# Minibinder variants against a putative Zn-dependent protease

The target is a putative Zn-dependent protease with an MMP-like domain, from Microbacteriaceae.

Target sequence: MSLELSPEEFEEIVADELDELPEEMVEGLDNVVFVTEDRPEDGSLDLLGLYDGVALTERGQYGFGELPDRIVLYREPLLAIAADLDELRDEIHVTLVHEIAHFYGIDDDQLHELGWA

Starting binder sequence: MSEEEFERHKRKASSLTDEALDRYLADPSLEKQLIAVLVVLYYALPPSFLEEAHKIAVEKMRERGIPEYLIEELEEEYEEAKEFHEERERRR

A model of the two together, with the target as the first chain:
Amino acid sequence: MSLELSPEEFEEIVADELDELPEEMVEGLDNVVFVTEDRPEDGSLDLLGLYDGVALTERGQYGFGELPDRIVLYREPLLAIAADLDELRDEIHVTLVHEIAHFYGIDDDQLHELGWA
Amino acid sequence: MSEEEFERHKRKASSLTDEALDRYLADPSLEKQLIAVLVVLYYALPPSFLEEAHKIAVEKMRERGIPEYLIEELEEEYEEAKEFHEERERRR
């Protein structure tokens, strides 16, 4: 795999893909920030993204002053699986929708049942 | 996708739609969340399944008496999702 992007170039592409999503999907996100990182803390190259937070359907006990939930996209894992820029944009899109789905209470088993995996 | 897989995915999408509708009917203040969940499904599904998923959603909304303005909003979102998928297919 020869696709290479700086962290800044990757972040820009992620921002572009996020802007392509419908407002209804993104405006419903409460107390969520999107970030990019080089790799997961454990160094794994298998994890493309992460929703680190409390799903909307489980927020009955959500306290005031909570730190924002995070949706993270990992640069090195995503670059490792994409053959070119078009494929990278597709993988980023899929990853973003996947992690946003978690916010809305759609878990991995449900995503698999809908044909995402 | 086999016809058997398509029908299985159709039943699962129907179940997920029912869950979203149940939450809205229990608390109508969640109308934006109802639309958001259905929009997420439209962008996450294979393009070949999008039309069927929309038919399921509209049919269930009407059966449950969901206000027409929400169904109209979903129709707009469906058309946008359809255009989005067609545009990405053209770029490949």

All structures and binding changes described here are computational predictions, not laboratory measurements.

## Candidate 1: L16Y and V37D

With L16Y and V37D, predicted affinity falls far below that of the starting design, which remains the working design. Originally, binder Val37 in helix 2 rests against target Tyr104, while Leu16 in helix 1 grazes target Ile106, Gln110 and Leu114. The variant cannot be placed reliably on the target. Burying a charged aspartate or crowding in a tyrosine could each be responsible.

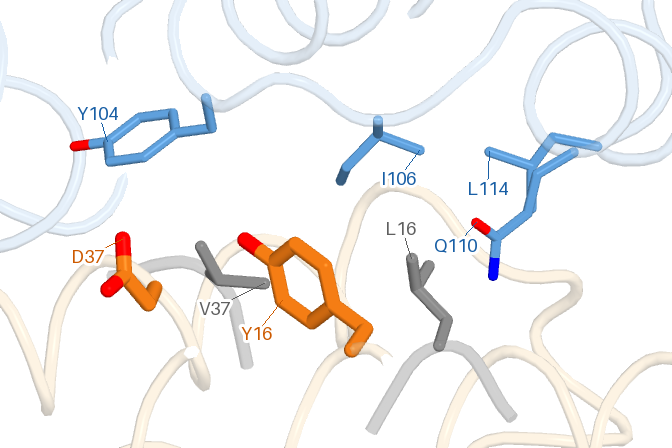
L16Y and V37D, with old side chains in gray, new ones in orange, and target Tyr104, Ile106, Gln110 and Leu114 in blue. Each close-up shows one of several predicted models, with close polar atoms joined by dashes; only those that persist from model to model count as bonds in the text.

## Candidate 2: H85F

The predicted affinity of the H85F variant comes out ahead of the working design. In binder helix 4, His85 has no stable partner, whereas Phe85 packs against target Trp116. Binder Arg88 and Arg91 also gain salt bridges to target Glu20. A larger, less polar ring may suit this spot or help seat the helix. H85F is carried forward.

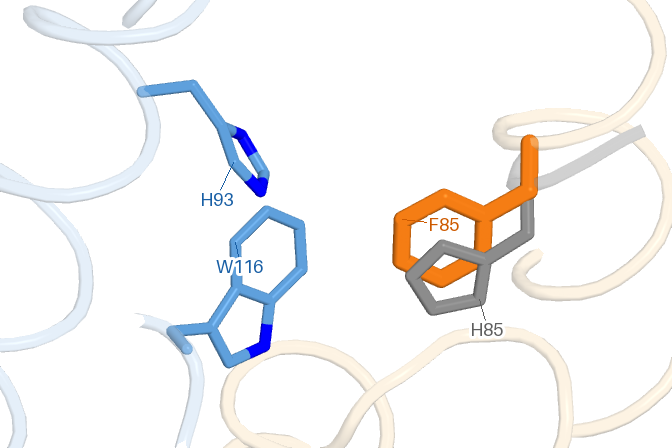
H85F beside target His93 and Trp116.

## Candidate 3: A44E and F85Y

If A44E with F85Y is tested, it should come out level with the working design. In helix 2, binder position 44 trades a backbone hydrogen bond to target Trp116 for a hydrogen bond to target His98. Binder Tyr85 gives up the Trp116 packing and only brushes target His93. Gains and losses may cancel, and neither mutation is kept.

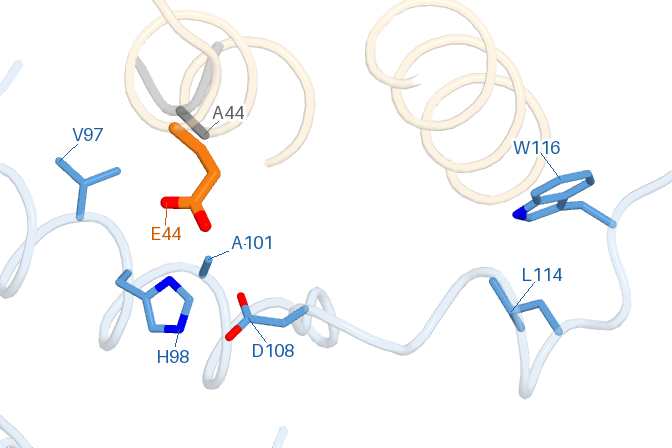
A44E near target Val97, His98, Ala101 and Trp116.

## Candidate 4: H9R and Q33W

In this binder, H9R and Q33W are predicted to leave binding about the same. His9 in helix 1 lies against target Leu114, whereas arginine hydrogen-bonds to that residue's backbone. Binder Gln33 in helix 2 has no steady contact here, but tryptophan reaches target Leu56, Thr57 and Tyr104 and bonds to the Tyr104 backbone. The extra contacts bring no evident benefit, and the pair is dropped.

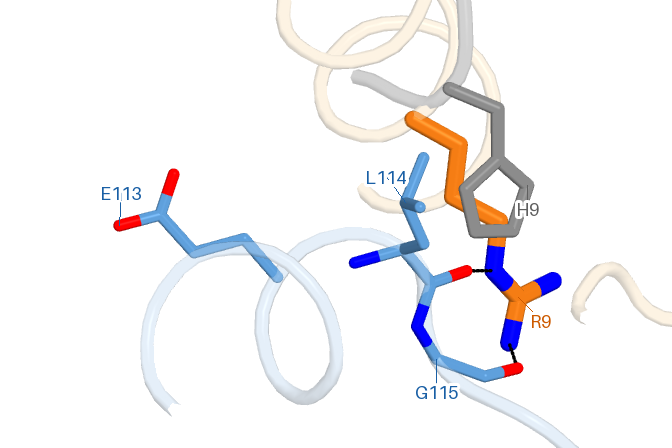
H9R beside target Glu113, Leu114 and Gly115.

## Candidate 5: L16I and L45A

Binding is computed for L16I and L45A, which together help it. Binder position 16 keeps target Gln110 but shifts its other contact from Leu114 to Ile106. In the binder loop after helix 2, alanine gives up most of Leu45's packing against target Leu114. Binder Leu41 now meets that leucine, and His9 bonds to the backbone of target Glu113. The helices may settle more snugly, though neither mutation can be credited alone. Both join the working design.

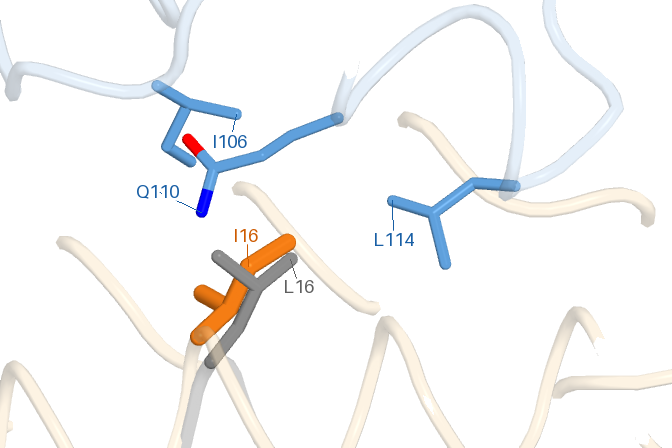
L16I among target Ile106, Gln110 and Leu114.

## Candidate 6: I16V and F84W

With I16V and F84W, predicted affinity is retained. Binder Val16, branched like isoleucine, still touches target Ile106 and Gln110. In helix 4, Trp84 preserves the packing against target His93 and adds a hydrogen bond to the backbone of target Glu20. Both positions seem to tolerate a related side chain, but the working design stays unchanged.

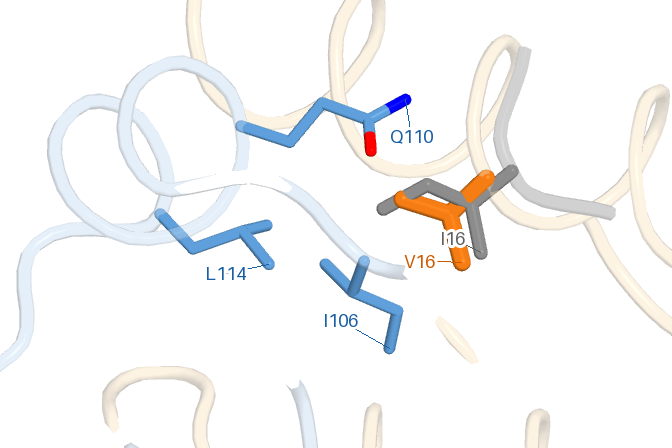
I16V among target Ile106, Gln110 and Leu114.

## Candidate 7: E80K and F84Y

Set against the working design, the modelled affinity of the E80K and F84Y variant comes out even. Binder position 80 in helix 4 makes no lasting contact with either charge. Tyr84 keeps a ring against target His93, hydrogen-bonds to it and also meets target Glu20. The ring probably matters more than the added hydroxyl. Neither mutation is kept.

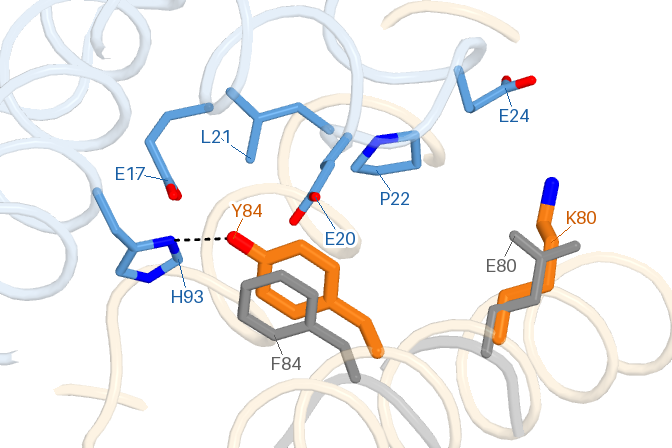
F84Y and E80K with target Glu17, Glu20, Glu24 and His93.

## Candidate 8: L41Y and E77Q

If tested, L41Y with E77Q should bind about as well as the working design. In binder helix 2, Tyr41 loses the contact that leucine makes with target Leu114. In helix 4, Gln77 still lies against target Glu24 but removes a close pairing of negative charges. Reduced repulsion may offset lost packing, and the pair is set aside.

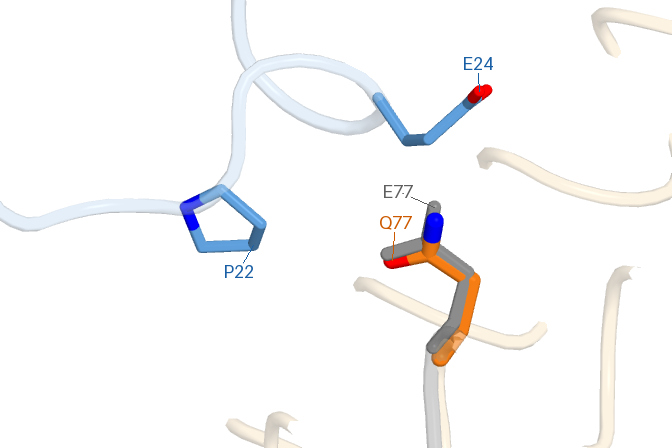
E77Q beside target Pro22 and Glu24.

## Candidate 9: V40S

In this binder, V40S reduces predicted binding. Val40 in helix 2 nestles among target Met25, Ala101, Tyr104 and Ile106, whereas serine makes only glancing contacts. Binder Arg8, His9 and Lys12 also lose interactions with target Glu113. A small polar side chain probably leaves this hydrophobic pocket underfilled, so the mutation is rejected.

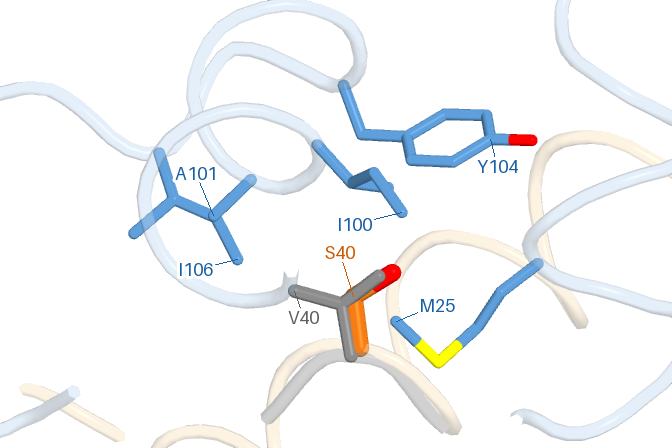
V40S among target Met25, Ile100, Ala101, Tyr104 and Ile106.

## Candidate 10: V39F

Binding is modelled for V39F, which neither helps nor hurts. Binder Val39 in helix 2 touches target Pro22 and Met25, and phenylalanine extends this to Glu24. However, binder Tyr43 loses its contact with target Met25, so the bigger ring may merely redistribute packing. Valine stays.

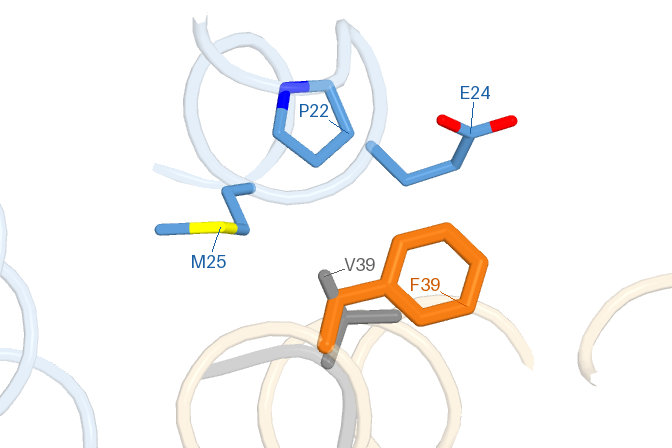
V39F beside target Pro22, Glu24 and Met25.

## Candidate 11: V39I and R88H

With V39I and R88H, predicted affinity is diminished relative to the working design. Binder Ile39 keeps target Pro22 and Met25 and adds Glu24. In helix 4, Arg88 forms salt bridges with target Glu17, Glu20 and Asp90, all of which the shorter, mostly neutral histidine loses. That is the likelier cause, although R88H is not examined alone. Both mutations are discarded.

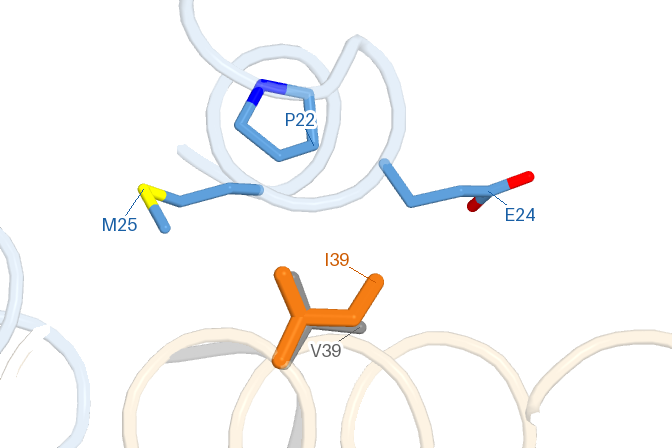
V39I beside target Pro22, Glu24 and Met25.

## Candidate 12: Q33L and V40K

The computed affinity of the Q33L and V40K variant comes out far behind the working design. Beforehand, binder Gln33 touches target Leu56 and Val40 occupies the hydrophobic pocket; afterwards, no dependable bound arrangement emerges. Forcing a long, charged lysine into that pocket is a plausible cause, though Q33L may contribute. Neither is kept.

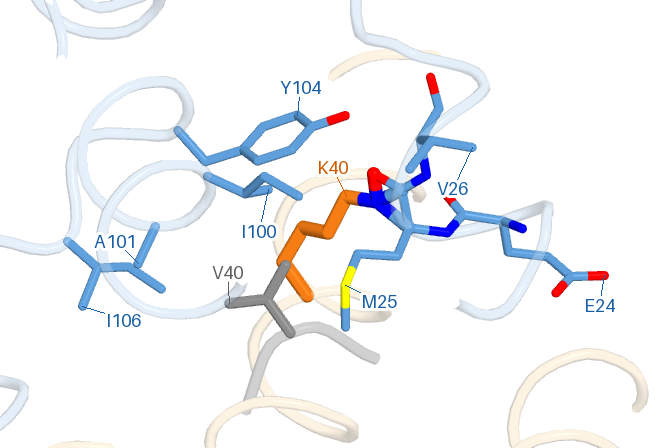
V40K with target Met25, Ala101, Tyr104 and Ile106.

## Candidate 13: Y43L and F84S

If Y43L with F84S is tested, it should trail the working design by a wide margin. In binder helix 2, Leu43 reaches the same target residues as tyrosine: Pro22, Met25 and Val97. Binder Ser84 loses the packing against target His93. Removing two aromatic rings probably shrinks the buried surface, even where the partners persist. The pair is rejected.

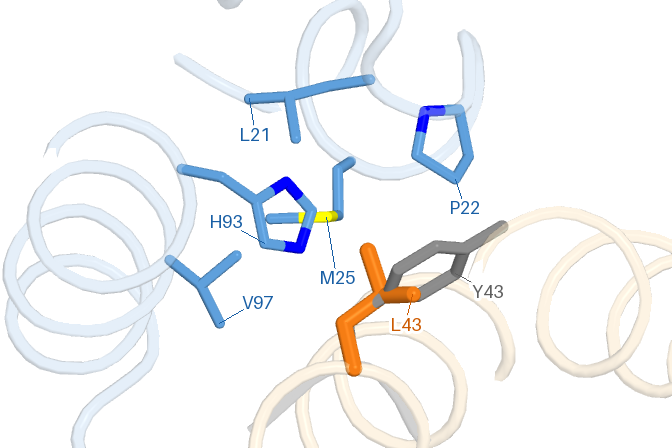
Y43L among target Pro22, Met25, His93 and Val97.

## Candidate 14: A36F and E73K

In this binder, A36F and E73K sharply reduce predicted binding. Phe36 in helix 2 keeps alanine's contact with target Tyr104 and adds Glu24, while Lys73 in helix 4 turns repulsion from that glutamate into a salt bridge. These look favorable and do not explain the result. Binder Ile35 and Val39 lose target Glu24 and Pro22, respectively, so the bulky ring may displace helix 2. Neither mutation is kept.

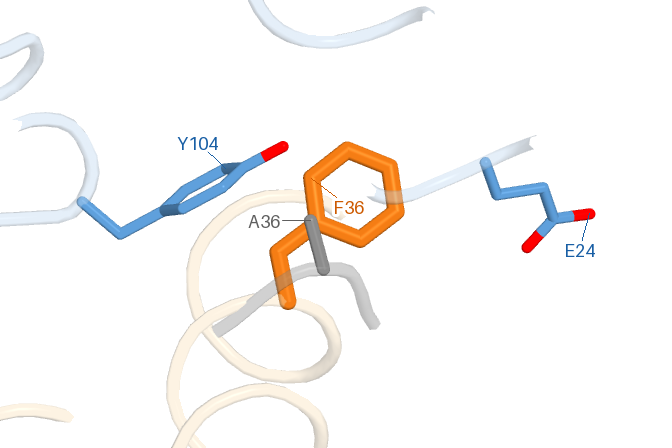
A36F with target Glu24 and Tyr104.

## Candidate 15: H9W and E19T

Binding is computed for H9W and E19T, which together make little difference. In binder helix 1, Trp9 still rests on target Leu114 but lacks histidine's hydrogen bonds to the Glu113 and Leu114 backbone. Thr19 loses a faint contact with target Gln110, which now bonds to binder Ser15. Such rearrangements may compensate for the losses. The working design is unchanged.

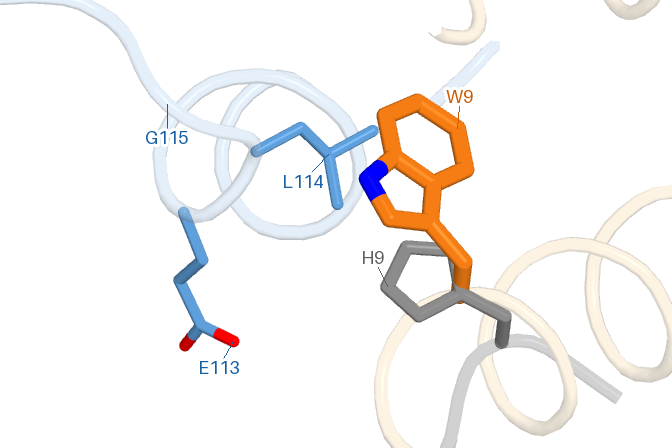
H9W beside target Glu113, Leu114 and Gly115.

## Candidate 16: Q33H

With Q33H, modelled affinity holds at the level of the working design. Binder Gln33 packs against target Leu56, whereas histidine only skims Leu56 and Tyr104. This contact seems to contribute little, consistent with the level result involving tryptophan. Glutamine stays.

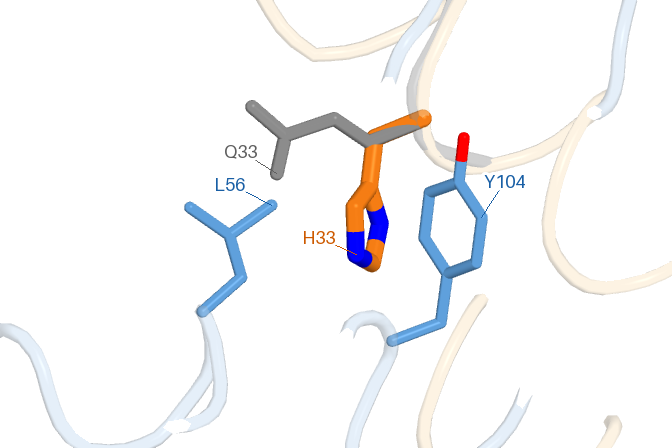
Q33H near target Leu56 and Tyr104.

## Candidate 17: K12G and V40I

The predicted affinity of the K12G and V40I variant comes out ahead of the working design. In binder helix 1, glycine gives up Lys12's packing against target Glu113, while His9 gains a backbone-to-backbone hydrogen bond with that residue and touches target Gly115. Binder Ile40 retains target Met25, Ala101, Tyr104 and Ile106. Its extra carbon may fill the pocket better, or glycine may let helix 1 approach more closely. Both mutations are carried forward.

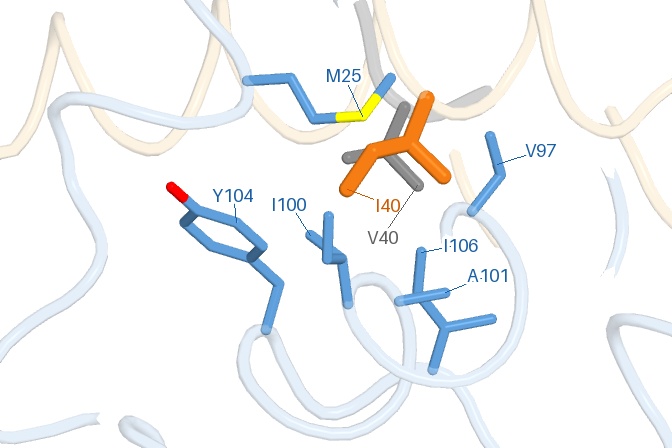
V40I among target Met25, Ala101, Tyr104 and Ile106.

## Candidate 18: R8Y and Y43V

If tested, R8Y with Y43V should come out behind the working design. In binder helix 1, Tyr8 keeps arginine's contact with target Glu113 and adds His112. Val43 still meets target Pro22, Met25 and Val97, but binder His9 and Pro46 lose target Gly115. Valine may cover its patch less fully than tyrosine, though the two effects cannot be separated. The pair is dropped.

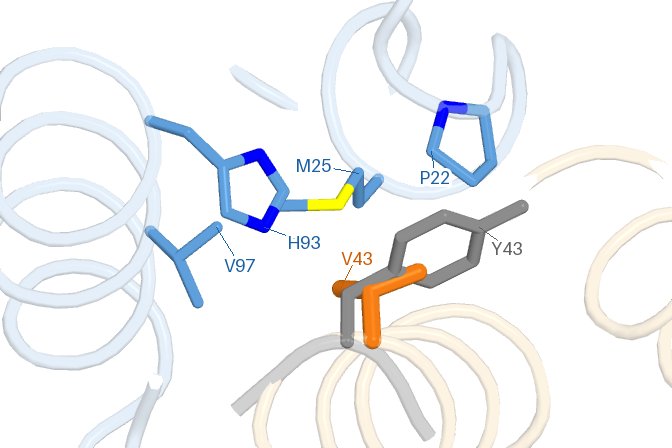
Y43V among target Pro22, Met25, His93 and Val97.

## Candidate 19: R23E and E77A

In this binder, R23E and E77A are not expected to alter binding appreciably. In helix 1, Glu23 retains only a trace of arginine's contact with target Thr57. Binder Ala77 removes a negative charge near target Glu24, along with most of the packing there. These effects may be small or may cancel, and neither mutation is kept.

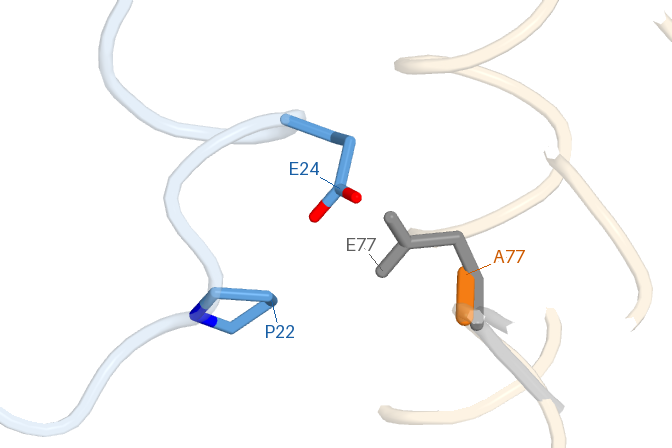
E77A beside target Pro22 and Glu24.

## The final design

The best design is candidate 17, which carries K12G, L16I, V40I, L45A and H85F. It is predicted to bind far better than the start, and its interface is modelled with confidence.

Final binder sequence: MSEEEFERHKRGASSITDEALDRYLADPSLEKQLIAVLVILYYAAPPSFLEEAHKIAVEKMRERGIPEYLIEELEEEYEEAKEFFEERERRR

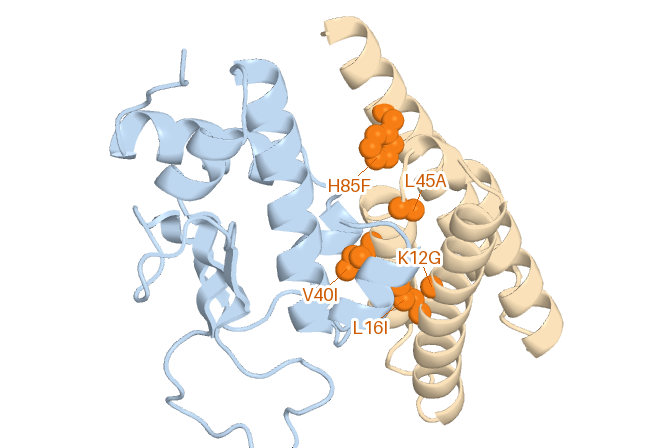
The final complex, with the target in pale blue, the binder in pale orange and side chains that differ from the start as orange spheres.

## What this target wants from a binder

The predictions favor a hydrophobic face on binder helix 2. Position 40 suits valine or isoleucine in the pocket formed by target Met25, Ala101, Tyr104 and Ile106. Beside it, the better designs keep the compact Ala36 and Val37 against target Tyr104, and the aromatic Tyr43 over target Pro22, Met25 and Val97.

On binder helix 4, they favor an aromatic ring at position 84 against target His93, and arginine at 88 facing target Glu17, Glu20 and Asp90. H85F is the only mutation that improves predicted binding in isolation, although its contact with target Trp116 does not persist in the final model. On helix 1, a branched aliphatic residue at 16 suits target Ile106 and Gln110. Small residues at binder positions 12 and 45 accompany gains, but only as members of pairs.

The predictions argue against polar or charged residues at binder position 40 and, on the evidence of paired mutations, against aspartate at 37, bulky rings at 16 or 36, and loss of the rings at 43 and 84 or the charge at 88. Added contacts at 33 or 39, or less repulsion from target Glu24, bring no predicted gain in the variants examined.